# Side-chain changes in a minibinder against an EF-hand protein

The target is an EF-hand domain-containing protein from Rhizobiaceae, or possibly one domain of it.

Target sequence: MSSLAILMAVAPSVASAQQPLLSDPEIYEKDHYRKECPGVLFGDGFIKRFDVNNDGLIDAVVNHGEMTCKGQKGIGCTEEGCPNNFYLQVKEGGYFMIATAQIYGYDFVKRFGNMVFVFKMHPKYCNRTEKPDCEMTVRIRGAQMVTISKK

The starting minibinder, 91 residues long: FVFVDFEGFSPEHLGTSAAYLIKLIKDEKGDRESYADQVVEMLKYVLKNEPKKVKKELLKVVLSNLPLLKKQKKYYDKILKEAEKVEKEVQ

Predicted complex (target, then binder):
Amino acid sequence: MSSLAILMAVAPSVASAQQPLLSDPEIYEKDHYRKECPGVLFGDGFIKRFDVNNDGLIDAVVNHGEMTCKGQKGIGCTEEGCPNNFYLQVKEGGYFMIATAQIYGYDFVKRFGNMVFVFKMHPKYCNRTEKPDCEMTVRIRGAQMVTISKK
Amino acid sequence: FVFVDFEGFSPEHLGTSAAYLIKLIKDEKGDRESYADQVVEMLKYVLKNEPKKVKKELLKVVLSNLPLLKKQKKYYDKILKEAEKVEKEVQ
């Protein structure tokens, strides 16, 4: 009887519930991959932190190419590169993922007055079957990854 | 360009991201059409690629947040249409 009444009393808290946001992506992804690959090692480049959309909050990029699982560097890597997950921090606290990209690497640089990502990607993303690799310049605007150019 | 490889997303990530994109649409922040399209693509992804349990988890988050968009019928209807396809698959 008392346990049923307690459950009914908890119902009002749902009215104030907010959508759960992720904890720090470093913690979340490390916990995940420690389960997927016991003994996994994380390189210094596993997580990088920048304000990717100029909202004043520091965001995160997680690079799966910086994991070593049973002596093999990279998890989820293919001939098209390694997964990189892009997380935005929100002012309420917490993060959400906005994109994943299969890339060989990236730089985050200033071009034409904006901070942009310059991805090094498989030639197919520039509609080629062979080298040179695709250089794709993208900007994060709000919560959207926007392609500026590819060459 | 919306490059989306949702295979690397846990069900928690999919739900959290969908919920926050809906909140951005509700608050009229940024490119609402693009955010609605992203939620639709998450639903298409799980419909095609994930087991029933994951489909149900994303569907629950989307449907519980969709009423926030009732005054923005264009985006509400777009997301609901795809959510209903997922709902048929999990019943």

The site on the target combines strand residues, including V90, F96, M97 and T100, with helical Y28 and loop residues such as L21, L22 and A143. Much of it is nonpolar, with hydrogen-bonding groups interspersed.

All structures and changes in binding are computed predictions, unconfirmed by measurement. Each variant makes two changes to the incumbent, the best binder so far, and is compared with it.

## F3I and S10D

Predicted affinity is compromised by F3I with S10D. In the starting binder, F3 rests against target A101 and Y125, and S10 hydrogen-bonds to target Y28. The variant has no reliable pose, so losing a ring and placing a charge beside Y28 both remain possible causes.

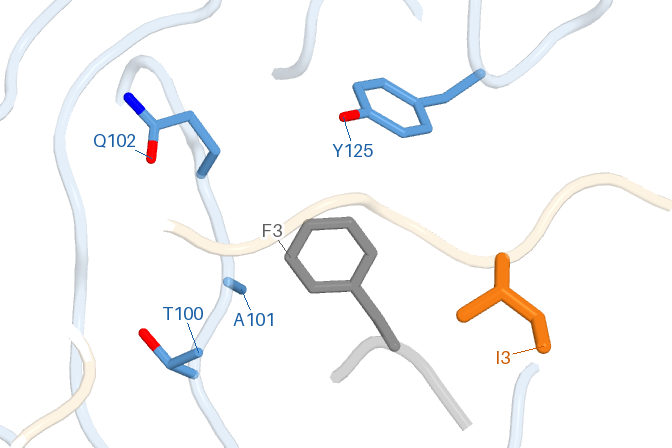
F3I overlaid on the earlier pose near target A101 and Y125, with the old side chain gray, the new one orange and target residues blue. The close-ups each come from a single predicted structure, whose polar contacts are dashed; only those that persist from model to model count as bonds in the text.

## Y20F and Y35H

With Y20F and Y35H, the binder is predicted to underperform the incumbent. Binder Y20 covers target V90 and F96, while Y35 hydrogen-bonds to the target's A143 backbone. Both changes remove a hydroxyl, which may matter, but the new contacts are uncertain.

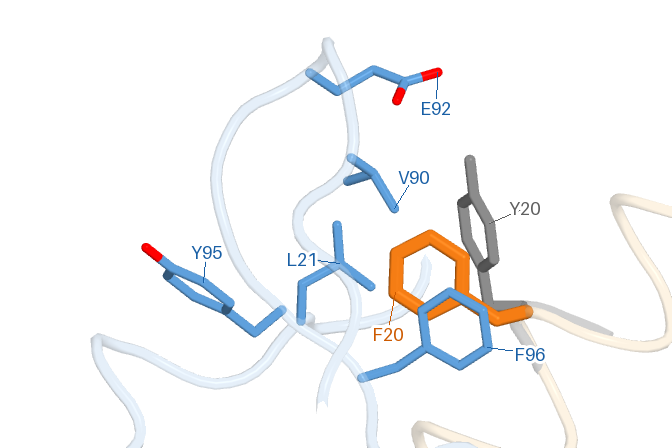
Y20F overlaid on the earlier pose, near target V90, E92 and F96.

## D5P and Y35F

D5P with Y35F decreases computed affinity. Binder D5 originally touches target T100, and no dependable model of the variant emerges. Proline may constrain the loop, and phenylalanine cannot supply tyrosine's hydrogen bond to target A143.

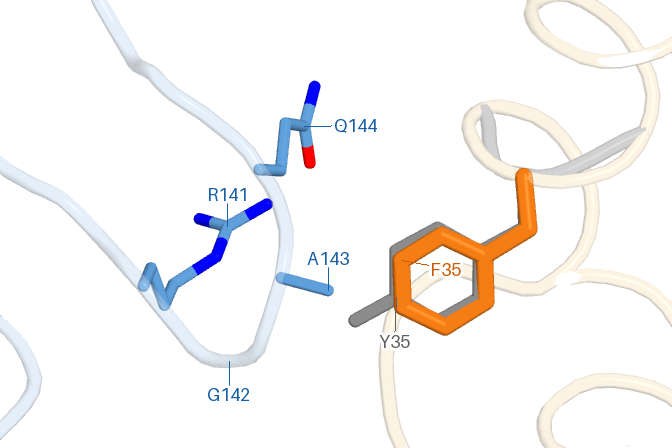
Y35F overlaid on the earlier pose, near target A143 and Q144.

## S10T and D31S

The predicted effect of S10T with D31S is favorable, and both changes carry forward. Binder T10 keeps the hydrogen bond to target Y28, while position 31 gives up a marginal contact with target Q144. Binder E12 and T16 gain packing against target L22 and Q19, respectively. Threonine's branching may steady the loop, although either change could be responsible.

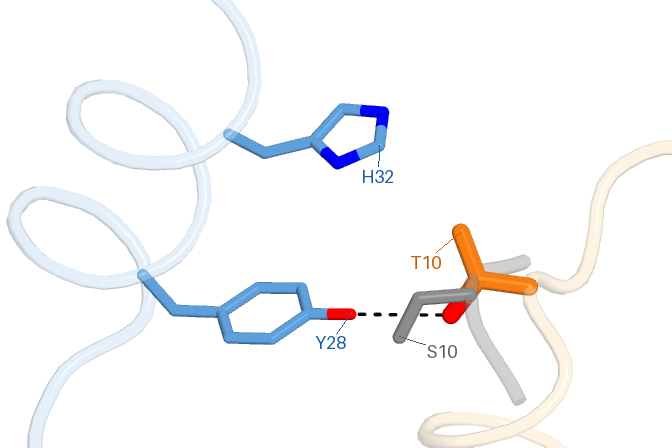
S10T beside target Y28 and H32.

## H13K and Y20K

The H13K, Y20K variant shows far poorer predicted binding. In the incumbent, H13 lies against target Y28 and M97 and hydrogen-bonds to Y87; binder Y20 covers target L21, V90 and F96 and bonds to E92. The variant cannot be placed reliably, but flexible, charged lysines probably suit these largely nonpolar patches poorly.

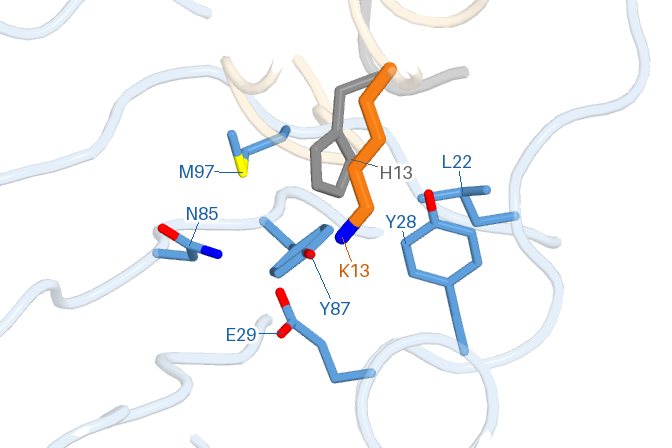
H13K overlaid on the earlier pose, near target Y28, Y87 and M97.

## F9I and T16Y

Expected affinity is severely compromised by F9I with T16Y. Before the changes, binder F9 meets target M97 and A99, and binder T16 meets target Q19 and L22. The new arrangement is unresolved: isoleucine may cover too little surface, or tyrosine may crowd the target's loop.

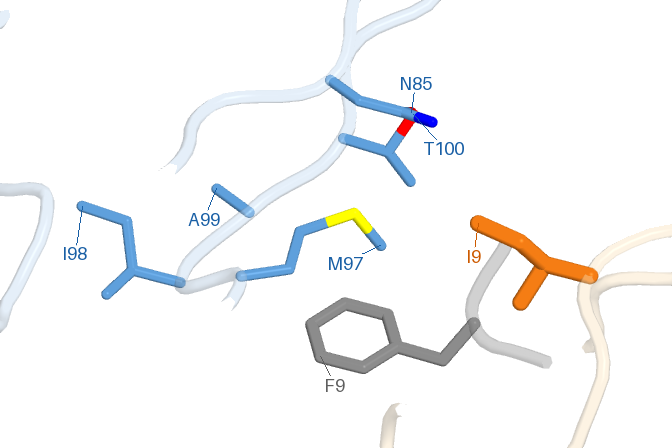
F9I overlaid on the earlier pose, near target M97 and A99.

## H13R and Y20E

With H13R and Y20E, the binder is predicted to fall far below the incumbent. Charged side chains again replace the rings facing target Y87 and F96, and no trustworthy pose results. Neither sign of charge at position 20 fares well, suggesting a need for packing, though position 13 changes both times.

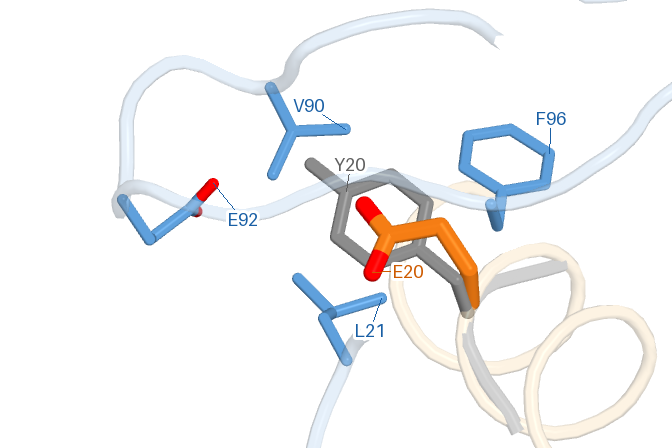
Y20E overlaid on the earlier pose, near target L21, V90, E92 and F96.

## F1Q and G30E

F1Q with G30E greatly increases computed affinity, and this variant becomes the incumbent. Binder position 1 hydrogen-bonds through its backbone to target T147 before and after, while position 30 has no lasting contact in either form. Binder T16 gains packing with target L21, and binder S17 loses its bond to the target's M97 backbone. These small shifts do not explain so large a gain.

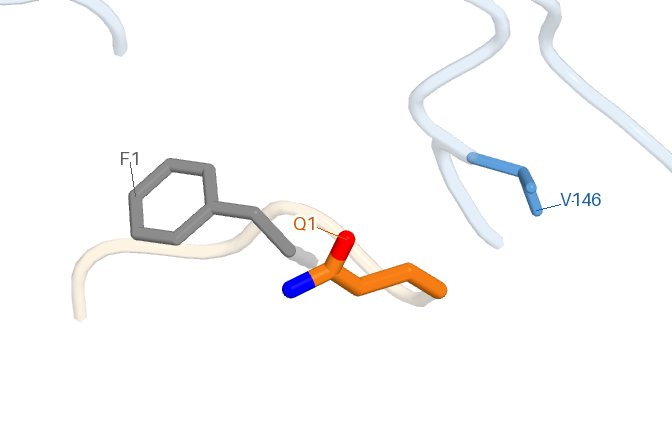
F1Q near target V146, with the old binder overlaid on the new pose.

## F3L and H13Q

The predicted effect of F3L with H13Q is strongly unfavorable. Binder F3 sits against target A101, M136 and M145; leucine keeps M145 and reaches F119 but loses the other two. Binder Q13 preserves the hydrogen bond to target Y87 without histidine's packing against it. Flat rings may offer a fit that neither replacement reproduces.

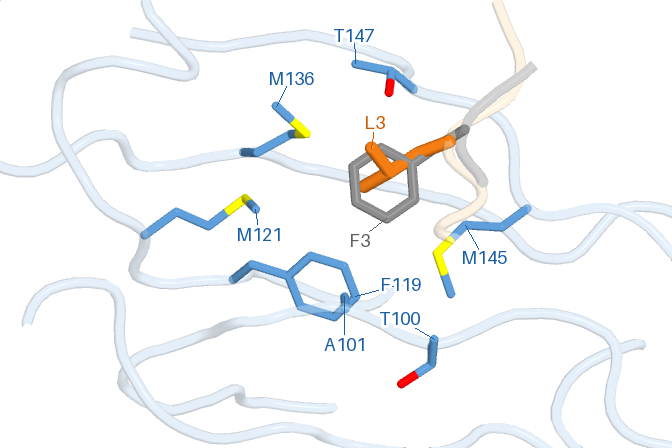
F3L among target A101, F119, M136 and M145.

## Q1H and K60S

The Q1H, K60S variant shows much poorer modelled binding. Binder H1 retains the backbone bond to target T147, and position 60 has no stable target contact before or after. Binder S34 and Q38 each lose a hydrogen bond to target Q144, so the cost may be indirect.

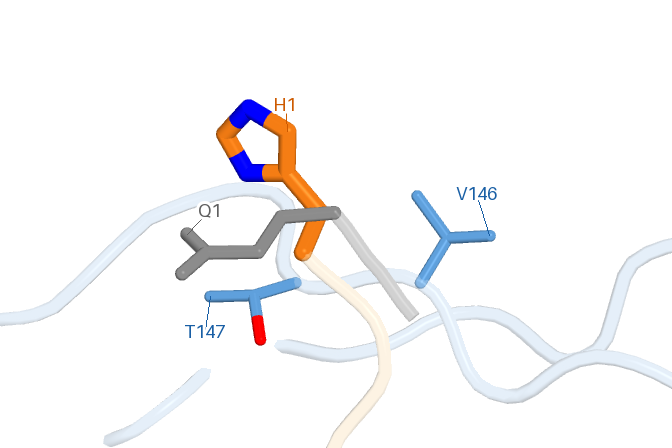
Q1H beside target V146 and T147.

## H13Y and Y20M

Predicted affinity is heavily compromised by H13Y with Y20M. The variant's contacts cannot be assigned with confidence. Tyrosine may be too large for histidine's place among target Y28, Y87 and M97, while methionine lacks the flat face that binder Y20 offers target V90 and F96.

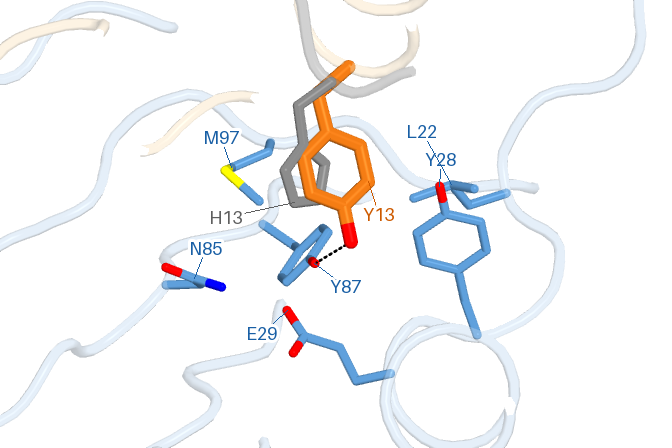
H13Y among target Y28, Y87 and M97.

## F3S and Y20F

With F3S and Y20F, the binder is expected to trail the incumbent by a wide margin. Its placement is uncertain, but serine seems too small and polar to replace phenylalanine against target A101, M136 and M145. Y20F preserves a ring for target F96, yet its missing hydroxyl may also contribute.

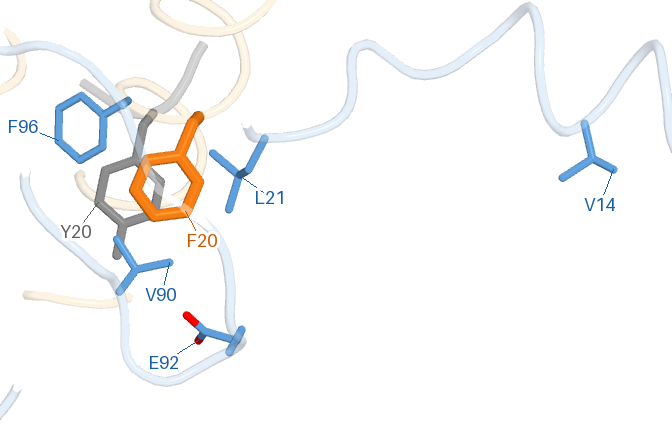
Y20F near target L21, V90, E92 and F96.

## F3Q and V61A

F3Q with V61A sharply decreases computed affinity. Binder Q3 loses phenylalanine's packing and its backbone bond to target M145, and only grazes target T100. Alanine at position 61 retains little of valine's contact with target Q19, and the bond from binder Q1 to target T147 disappears. Reduced nonpolar contact at both changed positions is a plausible cause.

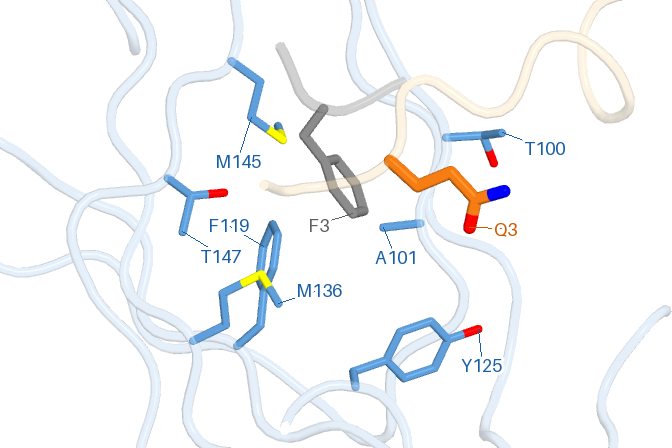
F3Q near target T100, A101, M136 and M145.

## F9W and Y76R

The predicted effect of F9W with Y76R is roughly neutral, so the incumbent stays. Binder W9 keeps target M97 and A99, adds I98 and hydrogen-bonds to T100; position 76 has no persistent contact in either form. Binder Q1 and F3 lose their backbone bonds to target T147 and M145, perhaps offsetting the gains.

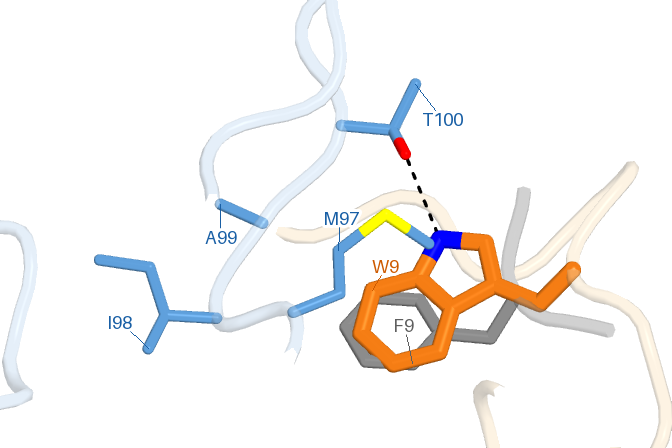
F9W along target M97, I98, A99 and T100.

## E12N and Y35N

The E12N, Y35N variant shows far poorer predicted binding. Binder position 12 trades packing against target L22 and Y28 for a hydrogen bond to Q19. Binder N35 bonds to target Q144 but loses tyrosine's packing and its bond to A143, and binder S34 loses its bonds to Q144. The new polar contacts apparently cannot repay these losses.

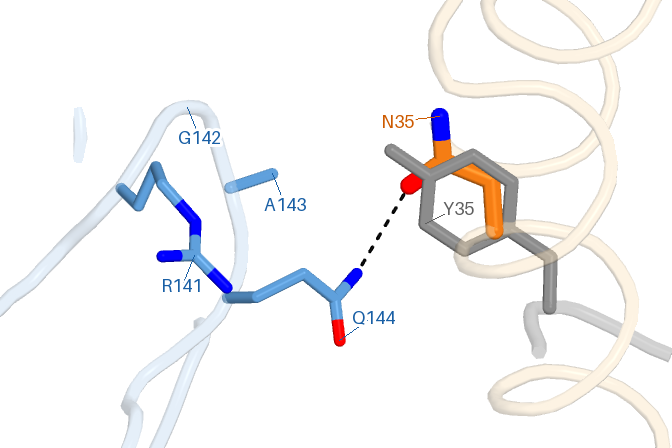
Y35N beside target A143 and Q144.

## V4I and G15L

Predicted affinity is essentially unaltered by V4I with G15L, and neither is kept. Binder position 4 still only brushes target I98, while L15 makes fuller contact with target Q19 than glycine does. Binder F3 switches its backbone bond from target M145 to T100, and binder Q1 releases target T147, suggesting rearrangement without net benefit.

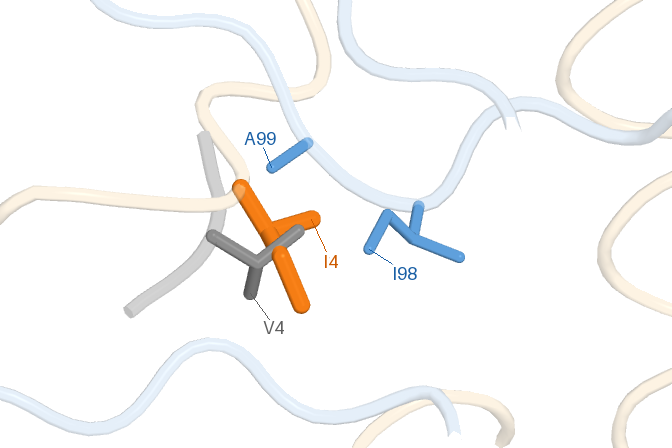
V4I beside target I98 and A99.

## F3M and K60V

With F3M and K60V, the binder is predicted to perform far worse than the incumbent. Binder M3 retains target M136 and M145 but, like leucine, exchanges A101 for F119. This suggests that ring shape matters beyond hydrophobicity. Position 60 still makes no lasting contact, but both variants that remove its lysine fare poorly, so it may share the blame.

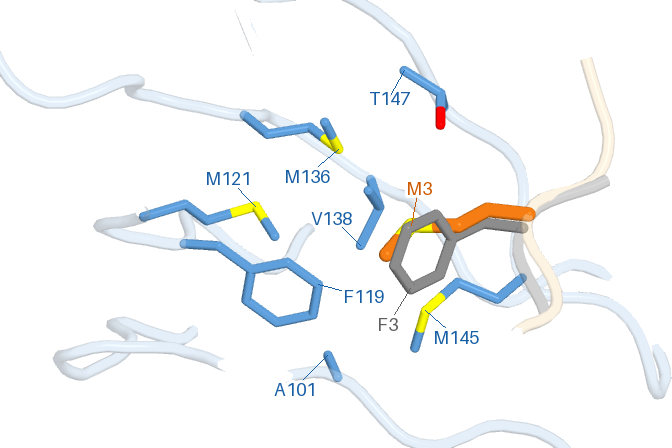
F3M among target A101, F119, M136 and M145.

## The resulting design

The best design overall carries F1Q, S10T, G30E and D31S. It has a confidently modelled interface and is predicted to bind far better than the start.

Its sequence: QVFVDFEGFTPEHLGTSAAYLIKLIKDEKESRESYADQVVEMLKYVLKNEPKKVKKELLKVVLSNLPLLKKQKKYYDKILKEAEKVEKEVQ

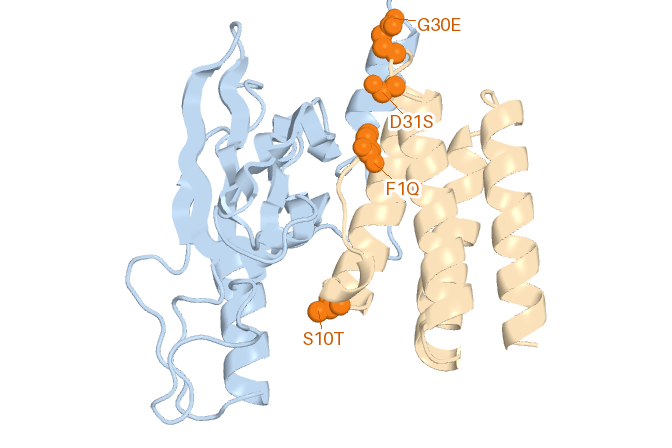
The whole complex, with the target pale blue, the binder pale orange and side chains that differ from the start as orange spheres.

## What this target wants from a binder

Because changes come in pairs, preferences at single positions are inferences. The predictions favor rings at the main contacts: binder F3 against target A101, M136 and M145; binder H13 against target Y28, Y87 and M97; binder Y20 over target L21, V90 and F96; and binder Y35 at target A143. H13 and Y35 each combine packing with a hydrogen bond. Binder position 9 appears to accept phenylalanine or tryptophan over target M97 and A99.

Around this core, the predictions favor a small hydroxyl side chain at binder position 10 for target Y28, hydrogen bonds to target Q144, and the binder pairs T10 with S31 and Q1 with E30. They disfavor nonaromatic residues at position 3, charged replacements at 13 and 20, replacing Y35, and possibly losing K60. An added hydrogen bond alone is a poor guide: the one from binder S17 to target M97 returns in several variants without improving predicted binding.